Researcher: The target is the ribonuclease P protein component from Lewinellaceae: MSQRHFSTERLKSRRSIGQLFGPDGRSVAAYPLRVLYRREAGGEMPFGVRAAFVVPKKRFKSAVRRNLLKRRMLEAYRLNKAVFAGTQERCTTEQLQCHLLFMYTGKEAMPYAAIERKMRKLLVQLDGILSQG

The starting antibody Fv, with chains H: and L: each numbered sequentially, is: VH: EVQLVESGGGLVQPGRSLRLSCTTSGFTDDLSPDSWFRQAPGKGLEWVGFIRNFEDFVTAEYAAFVKGRFTISRDDSRSIAYLQMTSLKPEDTAVYYCSRRESSTKPRDYWGQGTLVTVSS VL: DILMTQTPLSLSVTPGQPASISCKSSQSFLSSYVNPILYWYLQKPGQSPQLLIYEISNRASGVPERFSGSGSGTDFTLKIRRVEAEDVGVYYCMQSLDNPLTFGQGTKVEIK

Modelled complex:
């Protein structure tokens, strides 16, 4: 799997993001990260995994700091998304969309290495959940 | 330990307003949806609505029968969810429950004990 | 709105015997969503509802193995392999496939 993050791998739809916050939205956490996830049949081509990354304004008032954390999460995801190959294969084969919203829930900005370690842990866990069931 | 306690129920005349409170304790997950359900005496369970929020992302939905009359809100600083009811009708008479579902891989529901609202002349 | 229809509405069971409750939806649950789409709740006498089964067939934490859920499409079933006295109460199915969330009418389970 390429380490590039293509535009088709970004979750941009307000409707899809809103559905992640619906009553049936599920999440997993590995502090300082949390991810909401949802799998659905069909949707916009190409099928596969789409991800978005957010940092709360209440905890981080500086836009520069929020963008730094978003960039760290995105980079950690991009470099480690190969762990997700099972889920990507299933989505392609069964014509599914898997929507992920990564949230920074830490109280302070953590260094890249810490974020990457936890991102990888989340991706392994999510692949176990989403490649099956 | 996790607890939810509803309060604010009582007897109220038709057309009046009432605000129910759901005080939560022991929760650390601010992403859990806060839901309200009701159960008329001797009847089944009925969904009223929910709210779920994270910063700029807020979702609230309501059952058709209460849309426009009831509003769900949260005060995160006090760990309280509210059900604001207006234009109350006799058919709104019920025990009202608040409920919180943890957004984890193995979901858990927590329910309060309920608070009775009686709408009668 | 998705209508959820439970049968039977009342069930009287000899202790140790099996019980089975049906829940039918007015719309099909054919998609393979990861998110919970069908739940079973138990409301014991004088208590708040408690979650028994999530995502059709998964037992919630602390729920005995005698409870099992199954089904697909529009037809769902809750089974109690051997009913015990503590299992009395009203059982509800609930769907979360689409808003509004809706419950079945409830099935009252009693001991003979």
């Amino acid at each position: 799997m390429s380490q590039r993050h293509f535009s088709t791998e970004r979750l941009k739809s307000r409707r899809s993001i809103g559905q992640l916050f619906g009553p049936d939205g599920r999440s997993v956490a590995a502090y300082p990260l949390r991810v909401l996830y949802r799998r659905e049949a069909g949707g916009e081509m190409p099928f596969g995994v789409r991800a978005a990354f957010v940092v709360p304004k209440k905890r981080f008032k500086s836009a520069v700091r929020r963008n730094l954390l978003k960039r760290r999460m995105l980079e950690a995801y991009r470099l480690n998304k190969a762990v997700f190959a099972g889920t990507q294969e299933r989505c392609t084969t069964e014509q599914l969309q898997c929507h992920l919203l990564f949230m920074y829930t830490g109280k302070e900005a953590m260094p890249y290495a810490a974020i990457e370690r936890k991102m990888r842990k989340l991706l392994v866990q999510l692949d176990g959940i989403l490649s099956q069931g | 330990e996790v607890q939810l306690v509803e309060s604010g129920g009582g007897l109220v005349q038709p057309g009046r307003s009432l605000r129910l409170s759901c005080t939560t304790s022991g929760f650390t997950d601010d992403l859990s949806p806060d839901s309200w359900f009701r159960q008329a005496p001797g009847k089944g369970l009925e969904w009223v609505g929910f709210i779920r929020n994270f910063e700029d992302f807020v979702t609230a939905e309501y059952a058709a029968f209460v849309k426009g009359r009831f509003t769900i809100s949260r005060d995160d600083s006090r760990s309280i969810a509210y059900l604001q009811m207006t234009s109350l009708k006799p058919e709104d008479t019920a025990v009202y429950y608040c409920s919180r579902r943890e957004s984890s891989t193995k979901p858990r529901d927590y329910w309060g004990q309920g608070t009775l609202v009686t709408v009668s002349s | 709105d998705i209508l959820m229809t439970q049968t039977p509405l009342s069930l009287s069971v000899t202790p140790g015997q099996p019980a089975s409750i049906s829940c039918k939806s007015s719309q099909s649950f054919l998609s393979s969503y990861v998110n919970p789409i069908l739940y079973w709740y138990l409301q014991k006498p004088g208590q708040s509802p408690q979650l028994l089964i999530y995502e059709i067939s998964n037992r919630a934490s602390g729920v005995p193995e005698r409870f099992s859920g199954s089904g697909s499409g529009t037809d769902f079933t809750l089974k109690i392999r051997r009913v015990e006295a503590e299992d009395v109460g009203v059982y509800y199915c609930m769907q979360s496939l689409d808003n509004p969330l809706t419950f079945g009418q409830g099935t009252k389970v009693e001991i003979k």

Modeller: All structures and binding effects here are predictions, and experiments might show otherwise.

Researcher: The first design has H:S103Y and L:P36D. H:Ser103 hydrogen-bonds through its backbone to target Ser27, and L:Pro36 grazes target Asp24 and Arg26. What happens?

Modeller: The pair is expected to hurt, so the start remains the working design. Neither new residue can be placed reliably, which leaves the cause open.

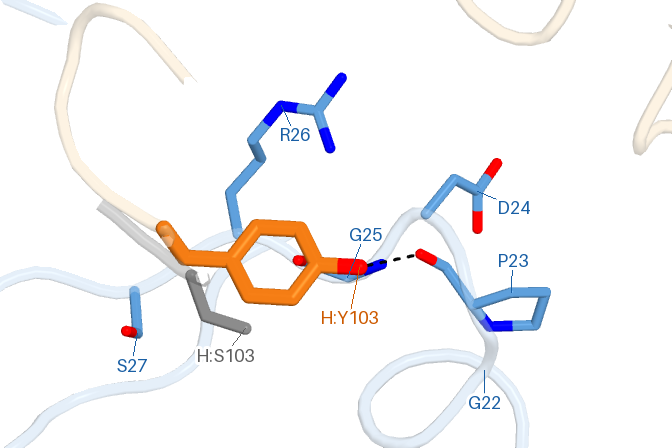
H:S103Y beside target Gly22 through Ser27, with the old side chain gray, the new one orange and target residues blue. Each close-up shows one of several predicted models, with close polar atoms joined by dashes; a bond that most other predictions lack is treated as absent in the text.

Researcher: What about H:S103K, at that same contact with target Ser27, plus H:P33L? H:Pro33 has no stable contact.

Modeller: These are expected to help, and both enter the working design. H:Leu33 rests on target Gly22 and Pro23. H:Lys103 lies against target Phe21 and hydrogen-bonds to the Phe21 and Gly22 backbone, while its own backbone bonds to Ser27 and Arg34. Nonpolar cover and a long donor reaching exposed carbonyls may both suit this patch.

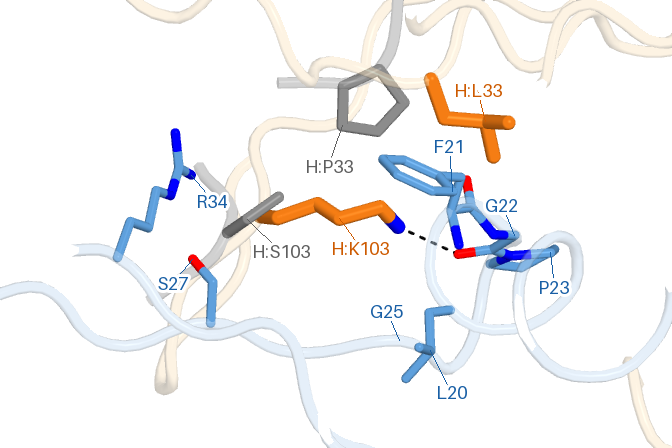
H:S103K and H:P33L with target Phe21, Gly22, Pro23, Ser27 and Arg34.

Researcher: Next come H:R52N and L:Y33K. H:Arg52 lies against target Gly18, Phe21 and Gly22, bonding to the Gly18 backbone. L:Tyr33 brushes target Ala41 and Glu94.

Modeller: Together they are expected to help and are kept. H:Asn52 retains the Phe21 contact, and L:Lys33 just reaches target Gly133. H:Glu55 gains a salt bridge to target Arg59, so the shorter asparagine may let its loop settle differently, though neither edit is isolated.

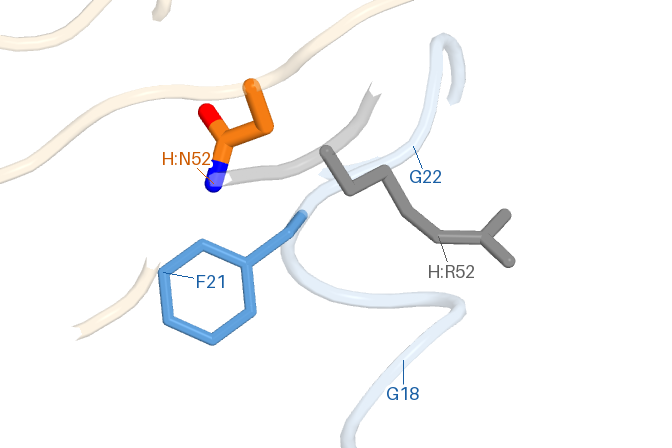
H:R52N with target Gly18, Phe21 and Gly22.

Researcher: And H:L33K with L:S31F? H:Leu33 covers target Gly22 and Pro23, while L:Ser31 skims target Ala41.

Modeller: That is expected to hurt badly, so both are dropped. The new placements are uncertain. A charge on a nonpolar contact could be costly, but the phenylalanine may contribute too.

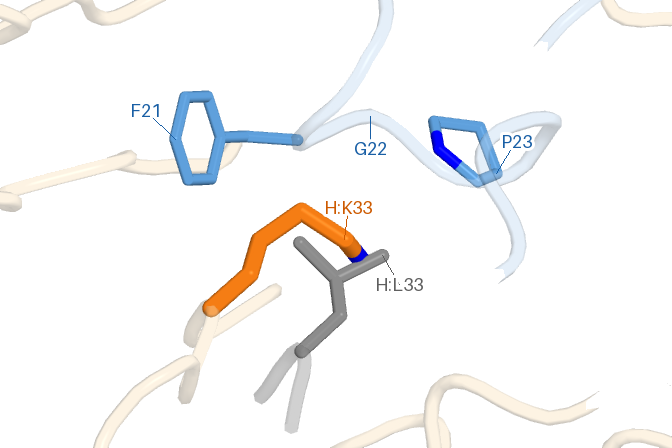
H:L33K with target Phe21, Gly22 and Pro23.

Researcher: Take H:D56G and L:L97V. H:Asp56 touches target Pro56 and Lys57, bonding to the latter's backbone. L:Leu97 lightly contacts target Arg15 and Gln19.

Modeller: The working design stays, since these are expected to hurt. Neither replacement holds a steady contact. Glycine removes an acid beside a basic target loop and may also loosen the binder's loop.

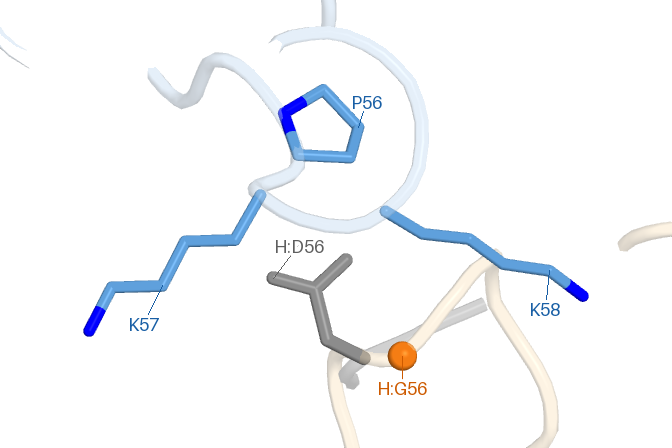
H:D56G with target Pro56, Lys57 and Lys58.

Researcher: How about H:S104G and L:V34Y? H:Ser104 grazes target Arg26 and Ser27, and L:Val34 sits against target Leu96.

Modeller: They are expected to help, and both carry forward. H:Gly104 forms a backbone-to-backbone hydrogen bond with Ser27, while H:Lys103 loses a bond there. L:Tyr34 spreads over target Arg39, Arg90, Glu94, Leu96 and Gly133, hydrogen-bonding to Glu94. Glycine's flexibility, tyrosine's reach or both could be responsible.

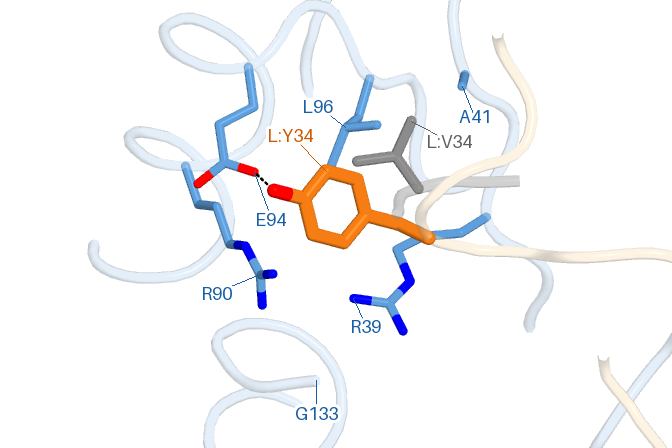
L:V34Y with target Arg39, Arg90, Glu94, Leu96 and Gly133.

Researcher: Now H:F50L, H:F57Y, L:Y34A and L:N35F. H:Phe50 meets target Pro23, and H:Phe57 meets target Phe21 and Val54. L:Tyr34 has that broad footprint, and L:Asn35 brushes target Arg38 and Arg39.

Modeller: This design is expected to hurt and is set aside. H:Leu50 keeps Pro23, H:Tyr57 adds target Ile17, and L:Ala34 touches only target Arg39 and Glu40. L:Phe35 contacts target Arg26, Tyr37 through Arg39, and Leu130, with a backbone bond to Arg39. However, H:Gly104 loses its Ser27 bond and H:Pro107 leaves Arg26, which may outweigh the gains.

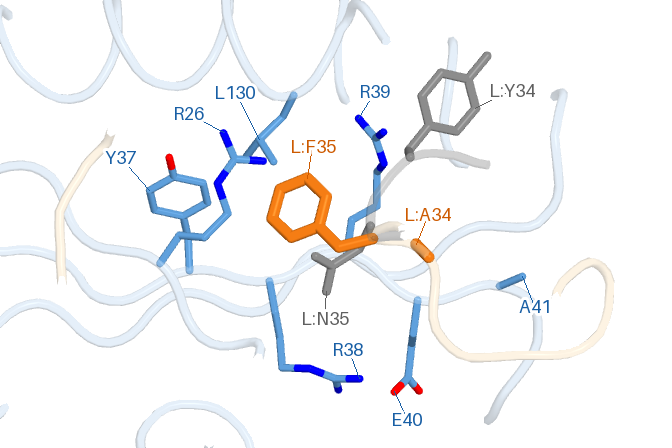
L:Y34A and L:N35F near target Arg26, Tyr37, Arg38, Arg39 and Glu40, with the old binder laid onto the new pose.

Researcher: What of H:F50I and L:I37R? H:Phe50 rests on target Pro23, and L:Ile37 on target Asp24.

Modeller: They are expected to hurt severely, and neither is kept. H:Ile50 still meets Pro23. L:Arg37 forms a salt bridge with Asp24 but comes close to target Arg38. Repulsion there, or losing the aromatic ring, may cost more than the bridge returns.

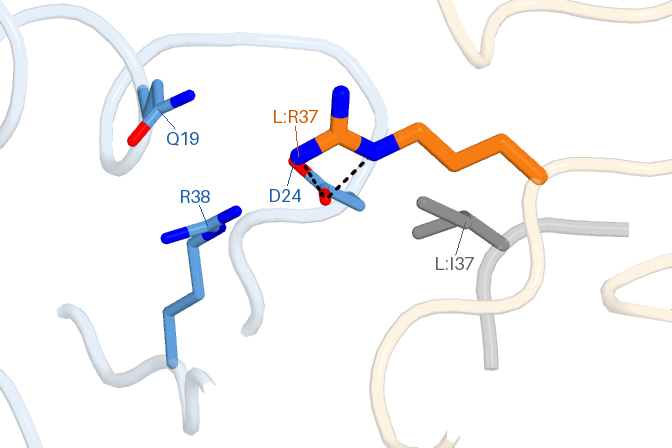
L:I37R with target Gln19, Asp24 and Arg38.

Researcher: Consider H:D29E, H:L31F, H:F50L and L:N35R. H:Asp29 salt-bridges target Arg34, and H:Leu31 touches target Phe21, Arg34 and Leu36. H:Phe50 is on Pro23, with L:Asn35 skimming Arg38 and Arg39.

Modeller: The set is expected to hurt, leaving the working design unchanged. H:Glu29 and H:Leu50 preserve their contacts, but H:Phe31 shifts to target Pro56 and Met103. L:Arg35 touches target Glu40 and approaches Arg38. That shift or the neighbouring positive charges could explain the result.

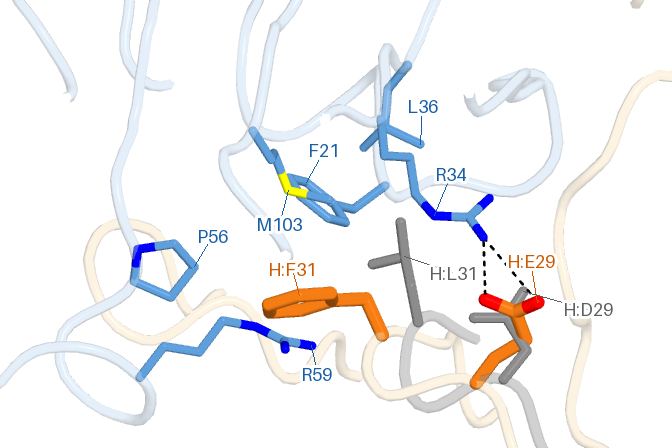
H:L31F and H:D29E with target Phe21, Arg34, Leu36, Pro56 and Met103.

Researcher: And L:I37P with L:D98N? L:Ile37 contacts target Asp24, whereas L:Asp98 has no lasting partner on the target.

Modeller: They are expected to make little difference and are not adopted. L:Pro37 only grazes Asp24, and L:Asn98 remains unengaged. L:Ser96 picks up target Pro23, perhaps offsetting the lighter contact.

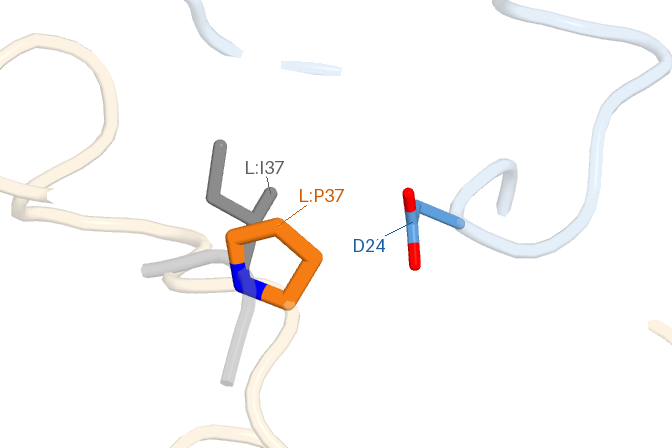
L:I37P with target Asp24.

Researcher: Next are H:L33I and L:Y54L. H:Leu33 covers target Gly22 and Pro23, and framework residue L:Tyr54 brushes target Arg26.

Modeller: The pair is expected to hurt, so it is discarded. Both replacements keep those contacts, but hydrogen bonds from the H:Arg101 to H:Thr105 stretch rearrange, losing links to target Phe21, Pro23 and Ser27 while gaining Gly25 and Arg26. Isoleucine branches nearer the backbone and might nudge that loop.

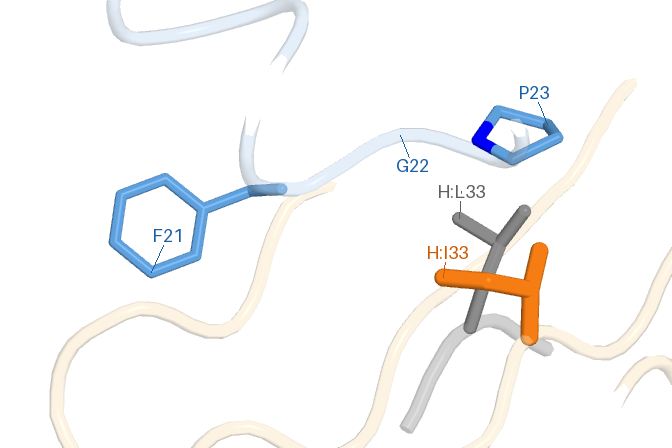
H:L33I with target Phe21, Gly22 and Pro23.

Researcher: Suppose L:I37P and L:D98N come with H:T28I and L:Y34G. L:Ile37 touches target Asp24, and L:Tyr34 spans the patch around target Glu94. H:Thr28 and L:Asp98 lack stable contacts.

Modeller: This combination is expected to help and becomes the working design. L:Gly34 only skims target Arg39 through Ala41 and Leu96, L:Pro37 grazes Asp24, and H:Ile28 and L:Asn98 stay unengaged. Elsewhere, H:Asn52 bonds to the target's Phe21 backbone and H:Asp56 salt-bridges Lys57. The repeated pair was neutral alone, which points to H:T28I, L:Y34G or a joint effect. Contacts at the edited positions don't explain the gain.

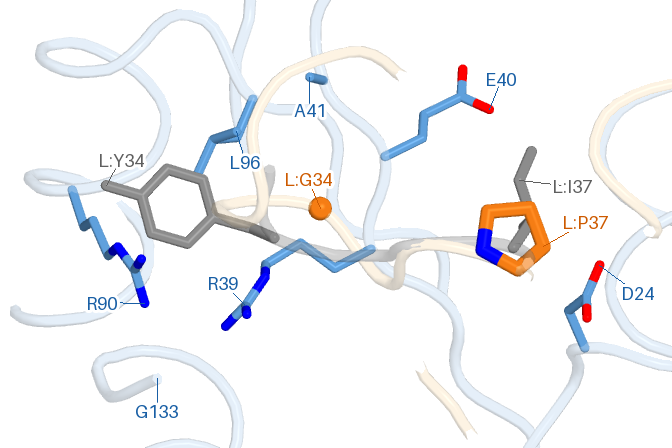
L:Y34G and L:I37P with target Asp24, Arg39, Glu40, Ala41 and Leu96.

Researcher: What about H:T105P and L:P100R? H:Thr105 now shares a backbone hydrogen bond with target Ser27, and L:Pro100 makes no steady contact.

Modeller: Both are kept, as the pair is expected to help. H:Pro105 trades that bond for contact with target Val28, while L:Arg100 finds no stable partner. H:Phe50 adds target Gly22, and H:Phe57 adds target Leu101. Proline may stiffen its loop in a suitable shape, though its share is unknown.

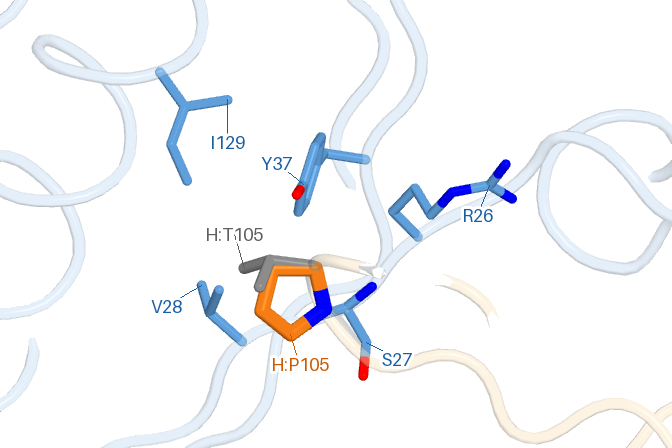
H:T105P with target Arg26, Ser27 and Val28.

Researcher: Then H:F54P and H:R101Y? H:Phe54 lies against target Phe21 and Met103, and H:Arg101 bonds to the backbone of target Pro23.

Modeller: These are expected to hurt and are left out. H:Pro54 keeps only Phe21, and H:Tyr101 touches Pro23 without the bond. H:Asp56 loses its Lys57 bridge, although H:Asp30 gains one to target Arg34. Less hydrophobic cover and the missing backbone bond are plausible causes.

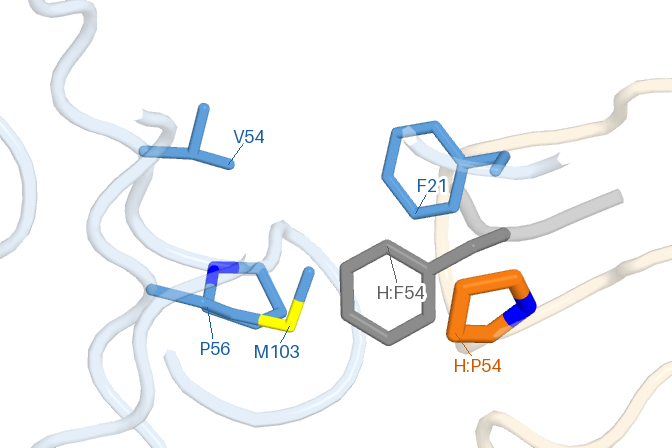
H:F54P with target Phe21, Val54, Pro56 and Met103.

Researcher: And H:D29E with H:L33W? H:Asp29 pairs with target Arg34, while H:Leu33 sits over target Gly22 and Pro23.

Modeller: That is expected to hurt, so the working design stands. H:Glu29 keeps the bridge, but H:Trp33 meets only Pro23. H:Leu31 loses target Phe21 and H:Lys103 loses target Leu36, suggesting that the bulky ring displaces its neighbours.

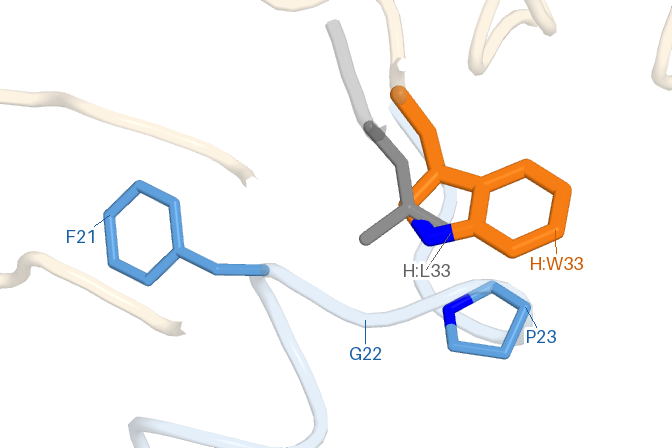
H:L33W with target Phe21, Gly22 and Pro23.

Researcher: Which design comes out best overall?

Modeller: It carries H:T28I, H:P33L, H:R52N, H:S103K, H:S104G, H:T105P, L:Y33K, L:V34G, L:I37P, L:D98N and L:P100R. Together these are expected to help greatly relative to the start, and the interface is predicted with confidence. Its sequence is: VH: EVQLVESGGGLVQPGRSLRLSCTTSGFIDDLSLDSWFRQAPGKGLEWVGFINNFEDFVTAEYAAFVKGRFTISRDDSRSIAYLQMTSLKPEDTAVYYCSRREKGPKPRDYWGQGTLVTVSS VL: DILMTQTPLSLSVTPGQPASISCKSSQSFLSSKGNPPLYWYLQKPGQSPQLLIYEISNRASGVPERFSGSGSGTDFTLKIRRVEAEDVGVYYCMQSLNNRLTFGQGTKVEIK

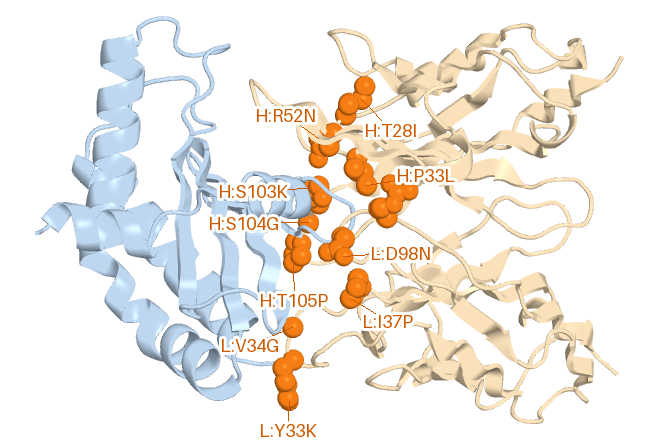
The final complex, with the target pale blue, the binder pale orange and side chains that differ from the start as orange spheres.

Researcher: So what does this target want from a binder?

Modeller: The predictions favor hydrophobic cover around target Phe21 from H:Leu31, H:Phe54 and H:Phe57, with H:Leu33 and H:Phe50 over Gly22 and Pro23. The target backbone from Phe21 to Ser27 takes hydrogen bonds from H:Asn52, H:Arg101 and H:Lys103, while H:Pro105 meets Val28. Acids at H:Asp29, H:Asp56 and L:Glu55 pair with target Arg34, Lys57 and Arg26. L:Asn35 bonds to target Arg39, and L:Tyr39 and L:Ser96 to target Asp24, while L:Gly34 suggests that its position needs no large side chain.

The predictions disfavor arginine near target Arg38, charged, beta-branched or bulky replacements for H:Leu33, and removing the rings of H:Phe50 and H:Phe54 or the acid of H:Asp56. Because the edits come in groups, each of these preferences remains an inference.